Single-residue replacements in a nanobody against a bacterial thioesterase domain-containing protein

Target, a bacterial thioesterase domain-containing protein: MLTDKEKLKLLETHKPPCLDTLKGRATQLNSEKQTVIMEFDAVPEFCHSEAQIVQGGFITGMMDTCMAHLLIALLDFKFNPMSLDINVSFLAPAHPGILVAEAKILRIGKSIAFLSSTLSQGEKLVATSTSTIKLIPRL

Starting nanobody (the binder, numbered sequentially): EVQLVESGGGLVQPGGSLTLSCAASGFDIENAVVAWYRQAPGKKRELVAFILLFGSAVYMDSVKGRFTISRDNAKNSVYLQMNSLRAEDTAVYYCAANDVLTGRRSWGQGTLVTVSS

A model of the two together, with the target as the first chain:
Amino acid sequence: MLTDKEKLKLLETHKPPCLDTLKGRATQLNSEKQTVIMEFDAVPEFCHSEAQIVQGGFITGMMDTCMAHLLIALLDFKFNPMSLDINVSFLAPAHPGILVAEAKILRIGKSIAFLSSTLSQGEKLVATSTSTIKLIPRL
Amino acid sequence: EVQLVESGGGLVQPGGSLTLSCAASGFDIENAVVAWYRQAPGKKRELVAFILLFGSAVYMDSVKGRFTISRDNAKNSVYLQMNSLRAEDTAVYYCAANDVLTGRRSWGQGTLVTVSS
């Protein structure tokens, strides 16, 4: 059985290319509480025009990736998550700098999982989301 | 009425420990992101640590490994355990909460921590 530290290393080693684009990484995993933390280094290129406000699509991508990483790690890298929907509520603007996503399991079934995530900048809650995710076995 | 009250500050020698408490009333702490800030004399208020809605804690580099933030929803409180204290940790410590249900940010009045020989 891999430890949470070993799982974090595997997530970093086998991260998808899109995570490099989002400038993100998984930094904490708690298998007991079924939560994960990912950090993203938001750059001005993520912003909506000249307002220095991070565009909602990047915010969505950060939370989507965070929920996927939690499932991958908790299911021992045996499943590929496939998002069926993502519902996002945008609560406050975010600016370039460190953004922190937290995800948790709402329910995990045999082939479908339900997760939620938040995205924060410091203590400011930028967005919340939920997602329905299909679990595709890996060979 | 929404209120945050810090307690637990005091005088401690270098290397010592203190536990700060932040008690919330008027809202449920479990629906908030809660942070500890500190402000040393003549300096800007700085973020120290925060606890996210699902219970994950994030720490600034200056306190990693020495400070632990935790939340007790039954007591409607957040705690900051401060170990291996240094003179540089001397400051007024404030808790702040951002309630997800209302969007409201609230601040406590602060509690003084002095680390001195």

All structures and outcomes below were computed predictions of the interface, not laboratory measurements.

(1) With F50H in CDR2, predicted affinity rose above that of the starting design. Phenylalanine had rested against target V100 and G122, whereas histidine stayed against G122 and hydrogen-bonded to its backbone. Binder framework residue L47 also reached G122. A ring with polar nitrogens probably suited the exposed backbone of this target loop, and the replacement was carried forward.

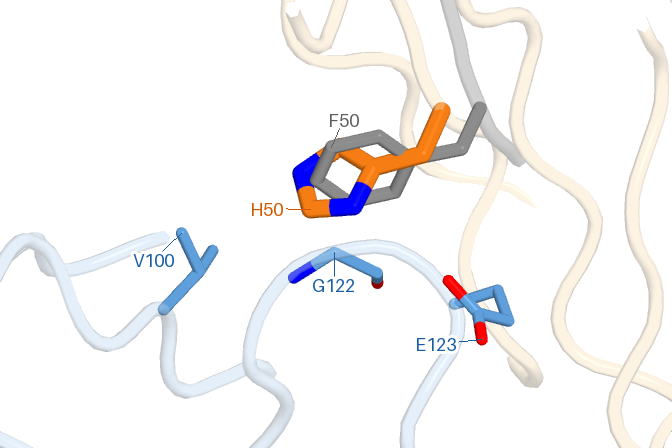
F50H beside target V100, G122 and E123, with the old side chain gray, the new one orange and target residues blue. Throughout, dashed lines are the polar contacts of just the one model drawn; the discussion ignores those that don't recur across predictions.

(2) S56H in CDR2 was predicted to bind far worse than the best design so far. Serine had contacted target I37 and E102, hydrogen-bonding to E102 through both backbone and side chain. The histidine design could not be placed reliably on the target, perhaps because the ring was too large to fit against these strands.

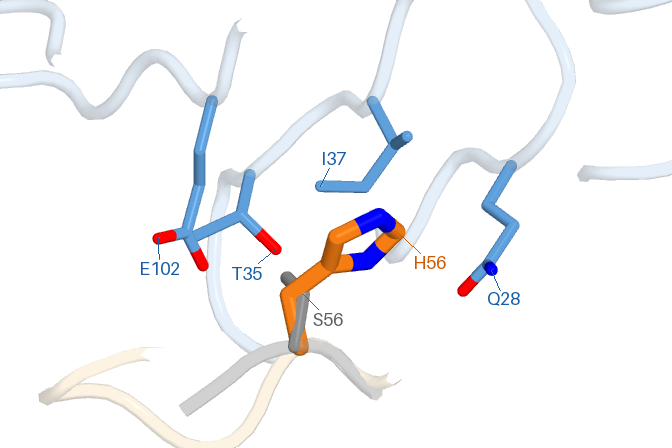
S56H laid onto the earlier design's pose, near target Q28, T35, I37 and E102.

(3) The predicted effect of N98H in CDR3 was positive. Asparagine had lain against target E123, while histidine extended this contact to K124 and L125 and hydrogen-bonded to the L125 backbone. Bridging the target loop and the adjoining strand apparently outweighed the loss of packing between binder Y37 and target E123. This became the best design so far.

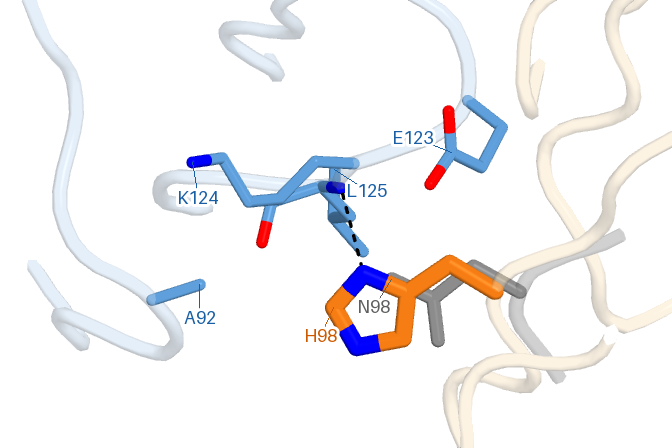
N98H with target A92, E123, K124 and L125.

(4) V100K in the binder's CDR3 gave a better predicted binder and was retained alongside F50H/N98H. Lysine touched target L125 as valine had, and binder L53 gained contact with the same leucine. The hydrocarbon stem of lysine can cover a nonpolar residue while leaving its charge in water, although the contacts did not clearly explain the gain.

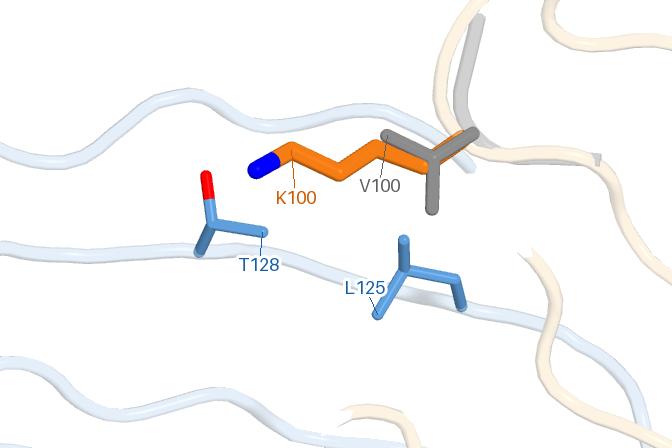
Binder V100K next to target L125 and T128.

(5) S56G in CDR2 left predicted affinity about unchanged, and serine was kept. Glycine preserved the backbone hydrogen bond to target E102 but gave up the side-chain bond and the packing against I37 and E102. Binder G55 also lost its backbone bond to E102. The serine hydroxyl therefore seemed dispensable.

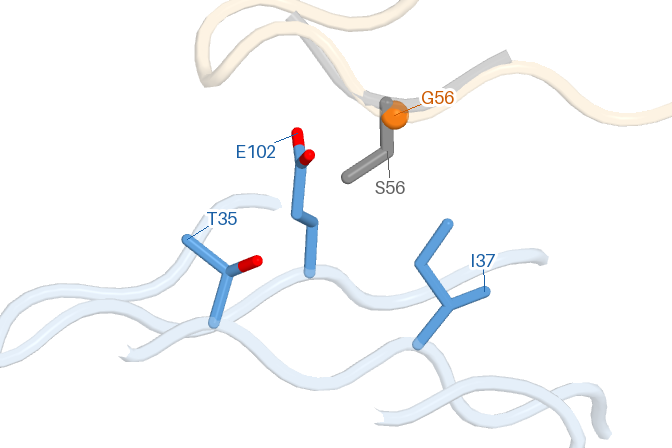
S56G with target T35, I37 and E102.

(6) L52N in CDR2 was strongly disfavored by the calculation. Leucine had leaned on target E102, and with asparagine no dependable binding arrangement emerged. A shorter, polar amide may have been costly to shield from water in the space that leucine had filled.

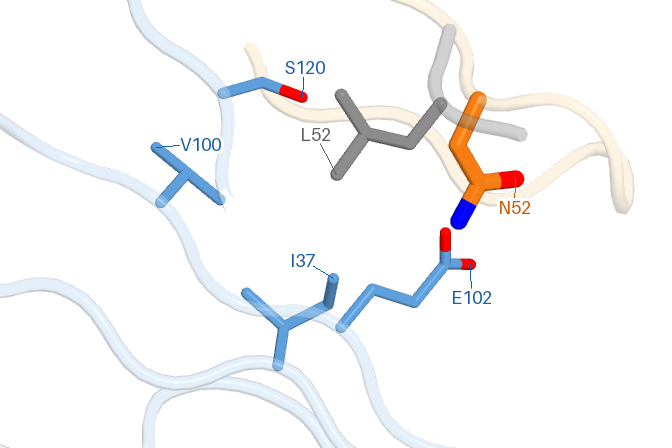
L52N superimposed on the earlier design's pose, with target I37, V100, E102 and S120.

(7) Predicted affinity fell sharply with F54Q in CDR2. Phenylalanine had spread across target strand residues E102 to K104 and S116 to T118, while its backbone hydrogen-bonded to E102. The glutamine design yielded no convincing complex, suggesting that a flexible polar chain could not stand in for the broad ring.

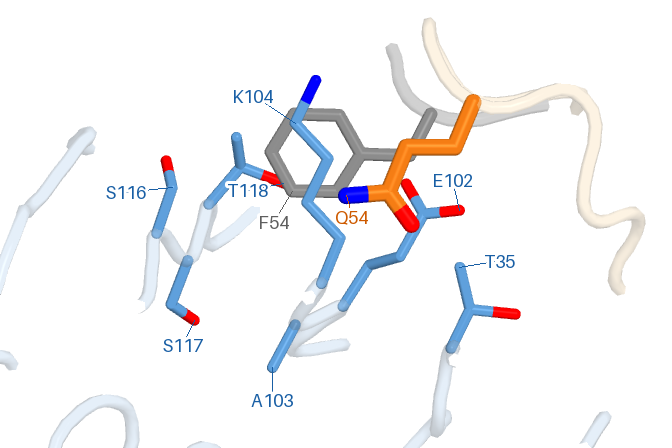
F54Q on the earlier design's pose, with target residues including E102, K104, S116 and T118.

(8) A35T in CDR1 produced a much poorer predicted binder. Threonine still met target E123, as alanine had, but binder V33 lost contact with E123 and binder H50 no longer packed against target V100 or G122. The branched side chain may have pushed the target loop away from these neighbors.

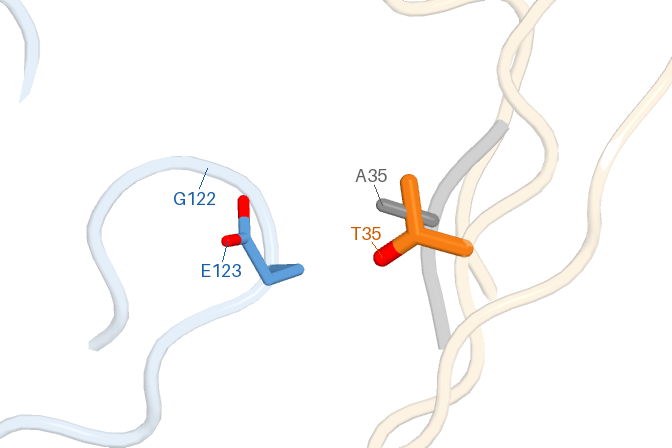
A35T beside target G122 and E123.

(9) L52V in CDR2 had a negative predicted effect. Valine kept leucine's contact with target E102, and binder Y37 and V58 gained packing against target E123 and V100, respectively. However, binder G55 and S56 lost their backbone hydrogen bonds to E102, and S56 also lost its packing there. The shorter side chain probably shifted CDR2 out of alignment with the target strand.

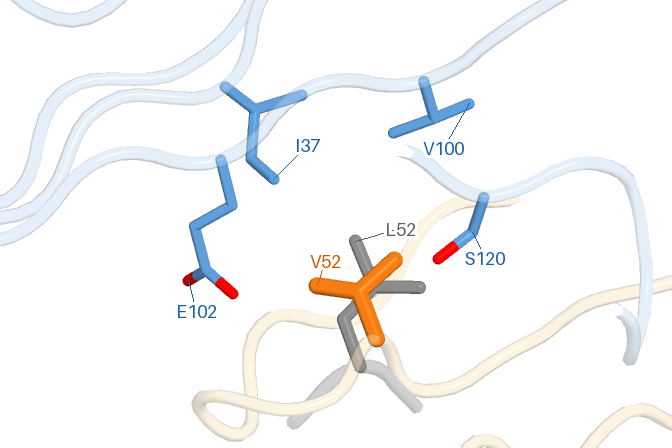
L52V among target I37, V100, E102 and S120.

(10) The design carrying A96H in CDR3 was predicted to bind much worse. Alanine had sat against target E123, whereas the histidine design had no trustworthy placement. As at binder position 35, there appeared to be little room beside this glutamate for more than a methyl group.

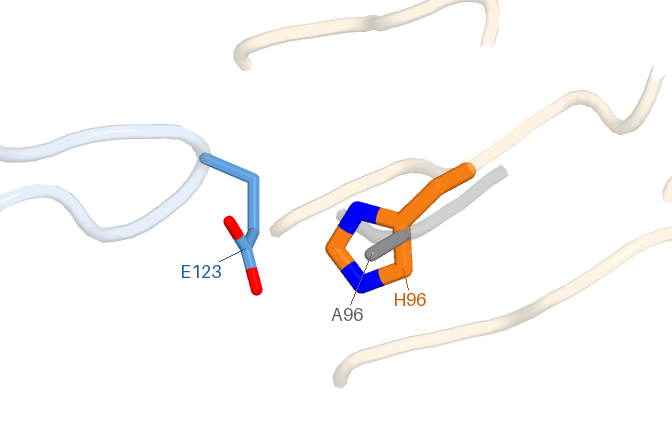
A96H with target E123.

(11) With S56P in CDR2, predicted affinity fell steeply. No reliable complex remained in which to trace serine's former contacts with target I37 and E102. Proline lacks an amide hydrogen and restricts the main chain, so it may have disrupted the backbone bonding to E102 that both serine and glycine had supported.

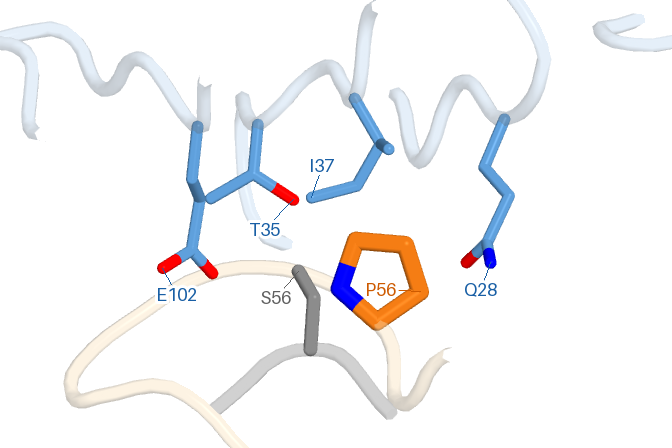
S56P overlaid on the earlier design's pose, near target Q28, T35, I37 and E102.

(12) The calculation heavily disfavored F54G in CDR2. Glycine removed the ring that had covered the target strands around K104 and T118, and the binder's position became uncertain. Because glycine could in principle still make the backbone bond to target E102, the loss pointed to missing packing or added loop flexibility.

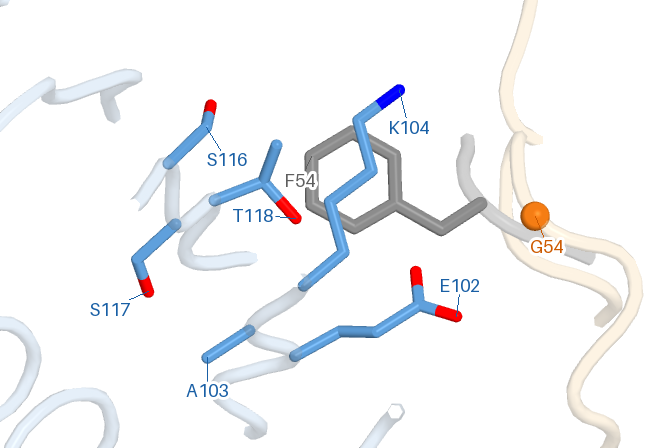
F54G on the earlier design's pose, facing target E102 to K104 and S116 to T118.

(13) F54D in CDR2 was a far poorer predicted binder than the best design so far. No credible bound structure was obtained. Aspartate lacked the broad surface of phenylalanine and would have brought a negative charge near target E102. Repulsion may have contributed, but the similar outcomes with neutral glutamine and glycine made loss of the ring the simpler explanation.

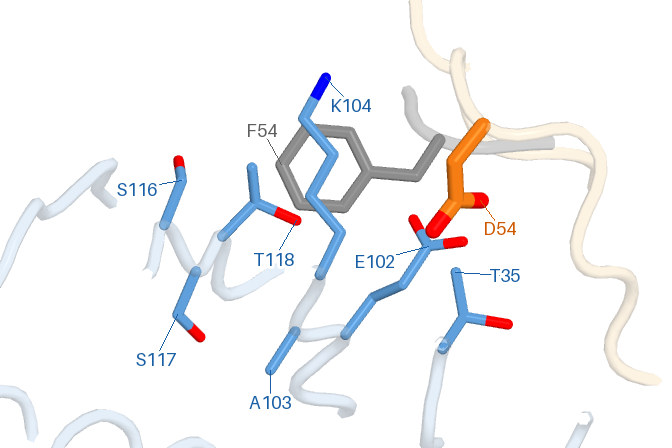
F54D laid onto the earlier design's pose, with target residues including T35, E102, K104 and T118.

(14) The predicted effect of R105S in CDR3 was roughly neutral, so arginine stayed. Arginine had touched target K124, placing like charges close together. Serine instead contacted and hydrogen-bonded to target E123, while binder H98 lost its packing against target L125. These gains and losses may have canceled out.

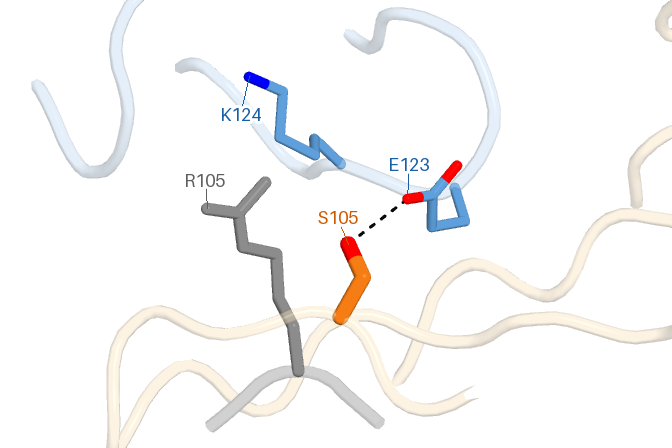
R105S beside target E123 and K124.

(15) S56Y in CDR2 had a strongly negative predicted effect. Serine had fitted against target I37 and E102, but the tyrosine design did not settle into a well-defined complex. Together with the histidine and glycine designs, this suggested that small size mattered more here than a hydroxyl group.

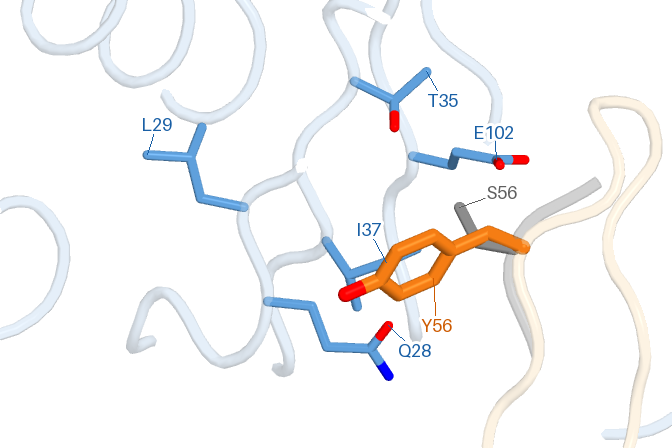
S56Y on the earlier design's pose, with target Q28, L29, T35, I37 and E102.

(16) L52Y in CDR2 was predicted to bind far worse. Tyrosine lay against target V100 and S120 in place of leucine's contact with E102. Elsewhere, binder V33 parted from target L125, binder A35 parted from target E123, and binder Y37 lost its hydrogen bond to the E123 backbone. The larger ring probably levered these residues away from the target.

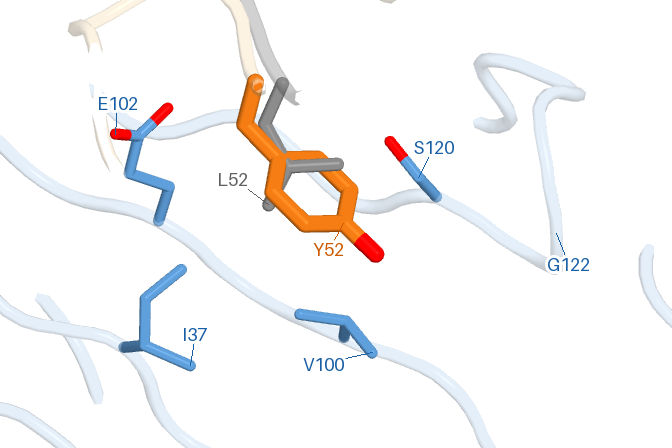
L52Y with target I37, V100, E102, S120 and G122.

(17) Predicted affinity fell by a large margin with A97K in CDR3. Lysine, like alanine, only grazed target E123, and no salt bridge appeared. Binder Y37 and R105 gained packing against E123, but Y37 lost its bond to the E123 backbone, binder H50 left target V100, and binder G55 lost its backbone bond to target E102. The effect seemed indirect, possibly through distortion of the binder.

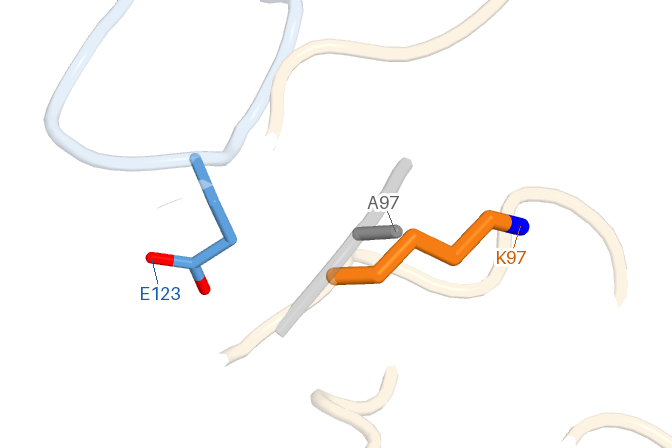
A97K near target E123.

The best design overall was design 4, carrying F50H/N98H/V100K. It was predicted to bind far better than the starting design, and its interface was modelled with confidence.

Final sequence: EVQLVESGGGLVQPGGSLTLSCAASGFDIENAVVAWYRQAPGKKRELVAHILLFGSAVYMDSVKGRFTISRDNAKNSVYLQMNSLRAEDTAVYYCAAHDKLTGRRSWGQGTLVTVSS

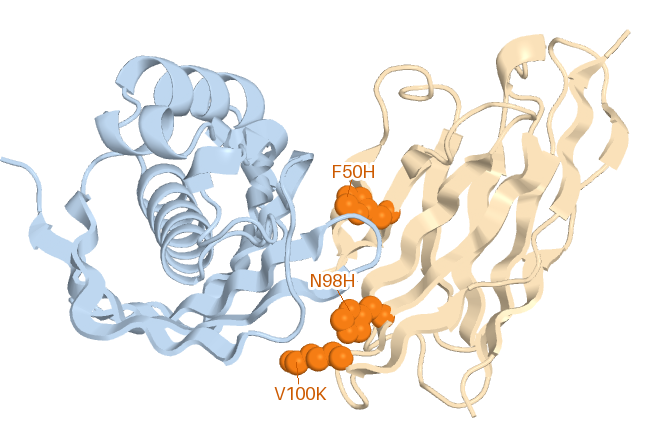
The final complex, with the target pale blue, the binder pale orange and the F50H/N98H/V100K side chains as orange spheres.

Overall, the predictions favored a binder that held both the target strands around E102 and the loop at G122 and E123. On the strands, they favored a broad aromatic ring at binder position 54, a leucine-sized nonpolar side chain at 52, and serine or glycine at 56, with the CDR2 backbone hydrogen-bonded to target E102. Around the loop, they favored histidines at binder positions 50 and 98, which bonded to the target backbone, and small alanines at 35 and 96, while binder Y37 hydrogen-bonded to target E123. Lysine was preferred to valine at binder position 100, and position 105 accepted arginine or serine. The predictions argued against removing the binder's ring at 54, placing bulk or proline at 56, using a shorter, polar or much larger residue at 52, and enlarging the alanines at 35, 96 or 97.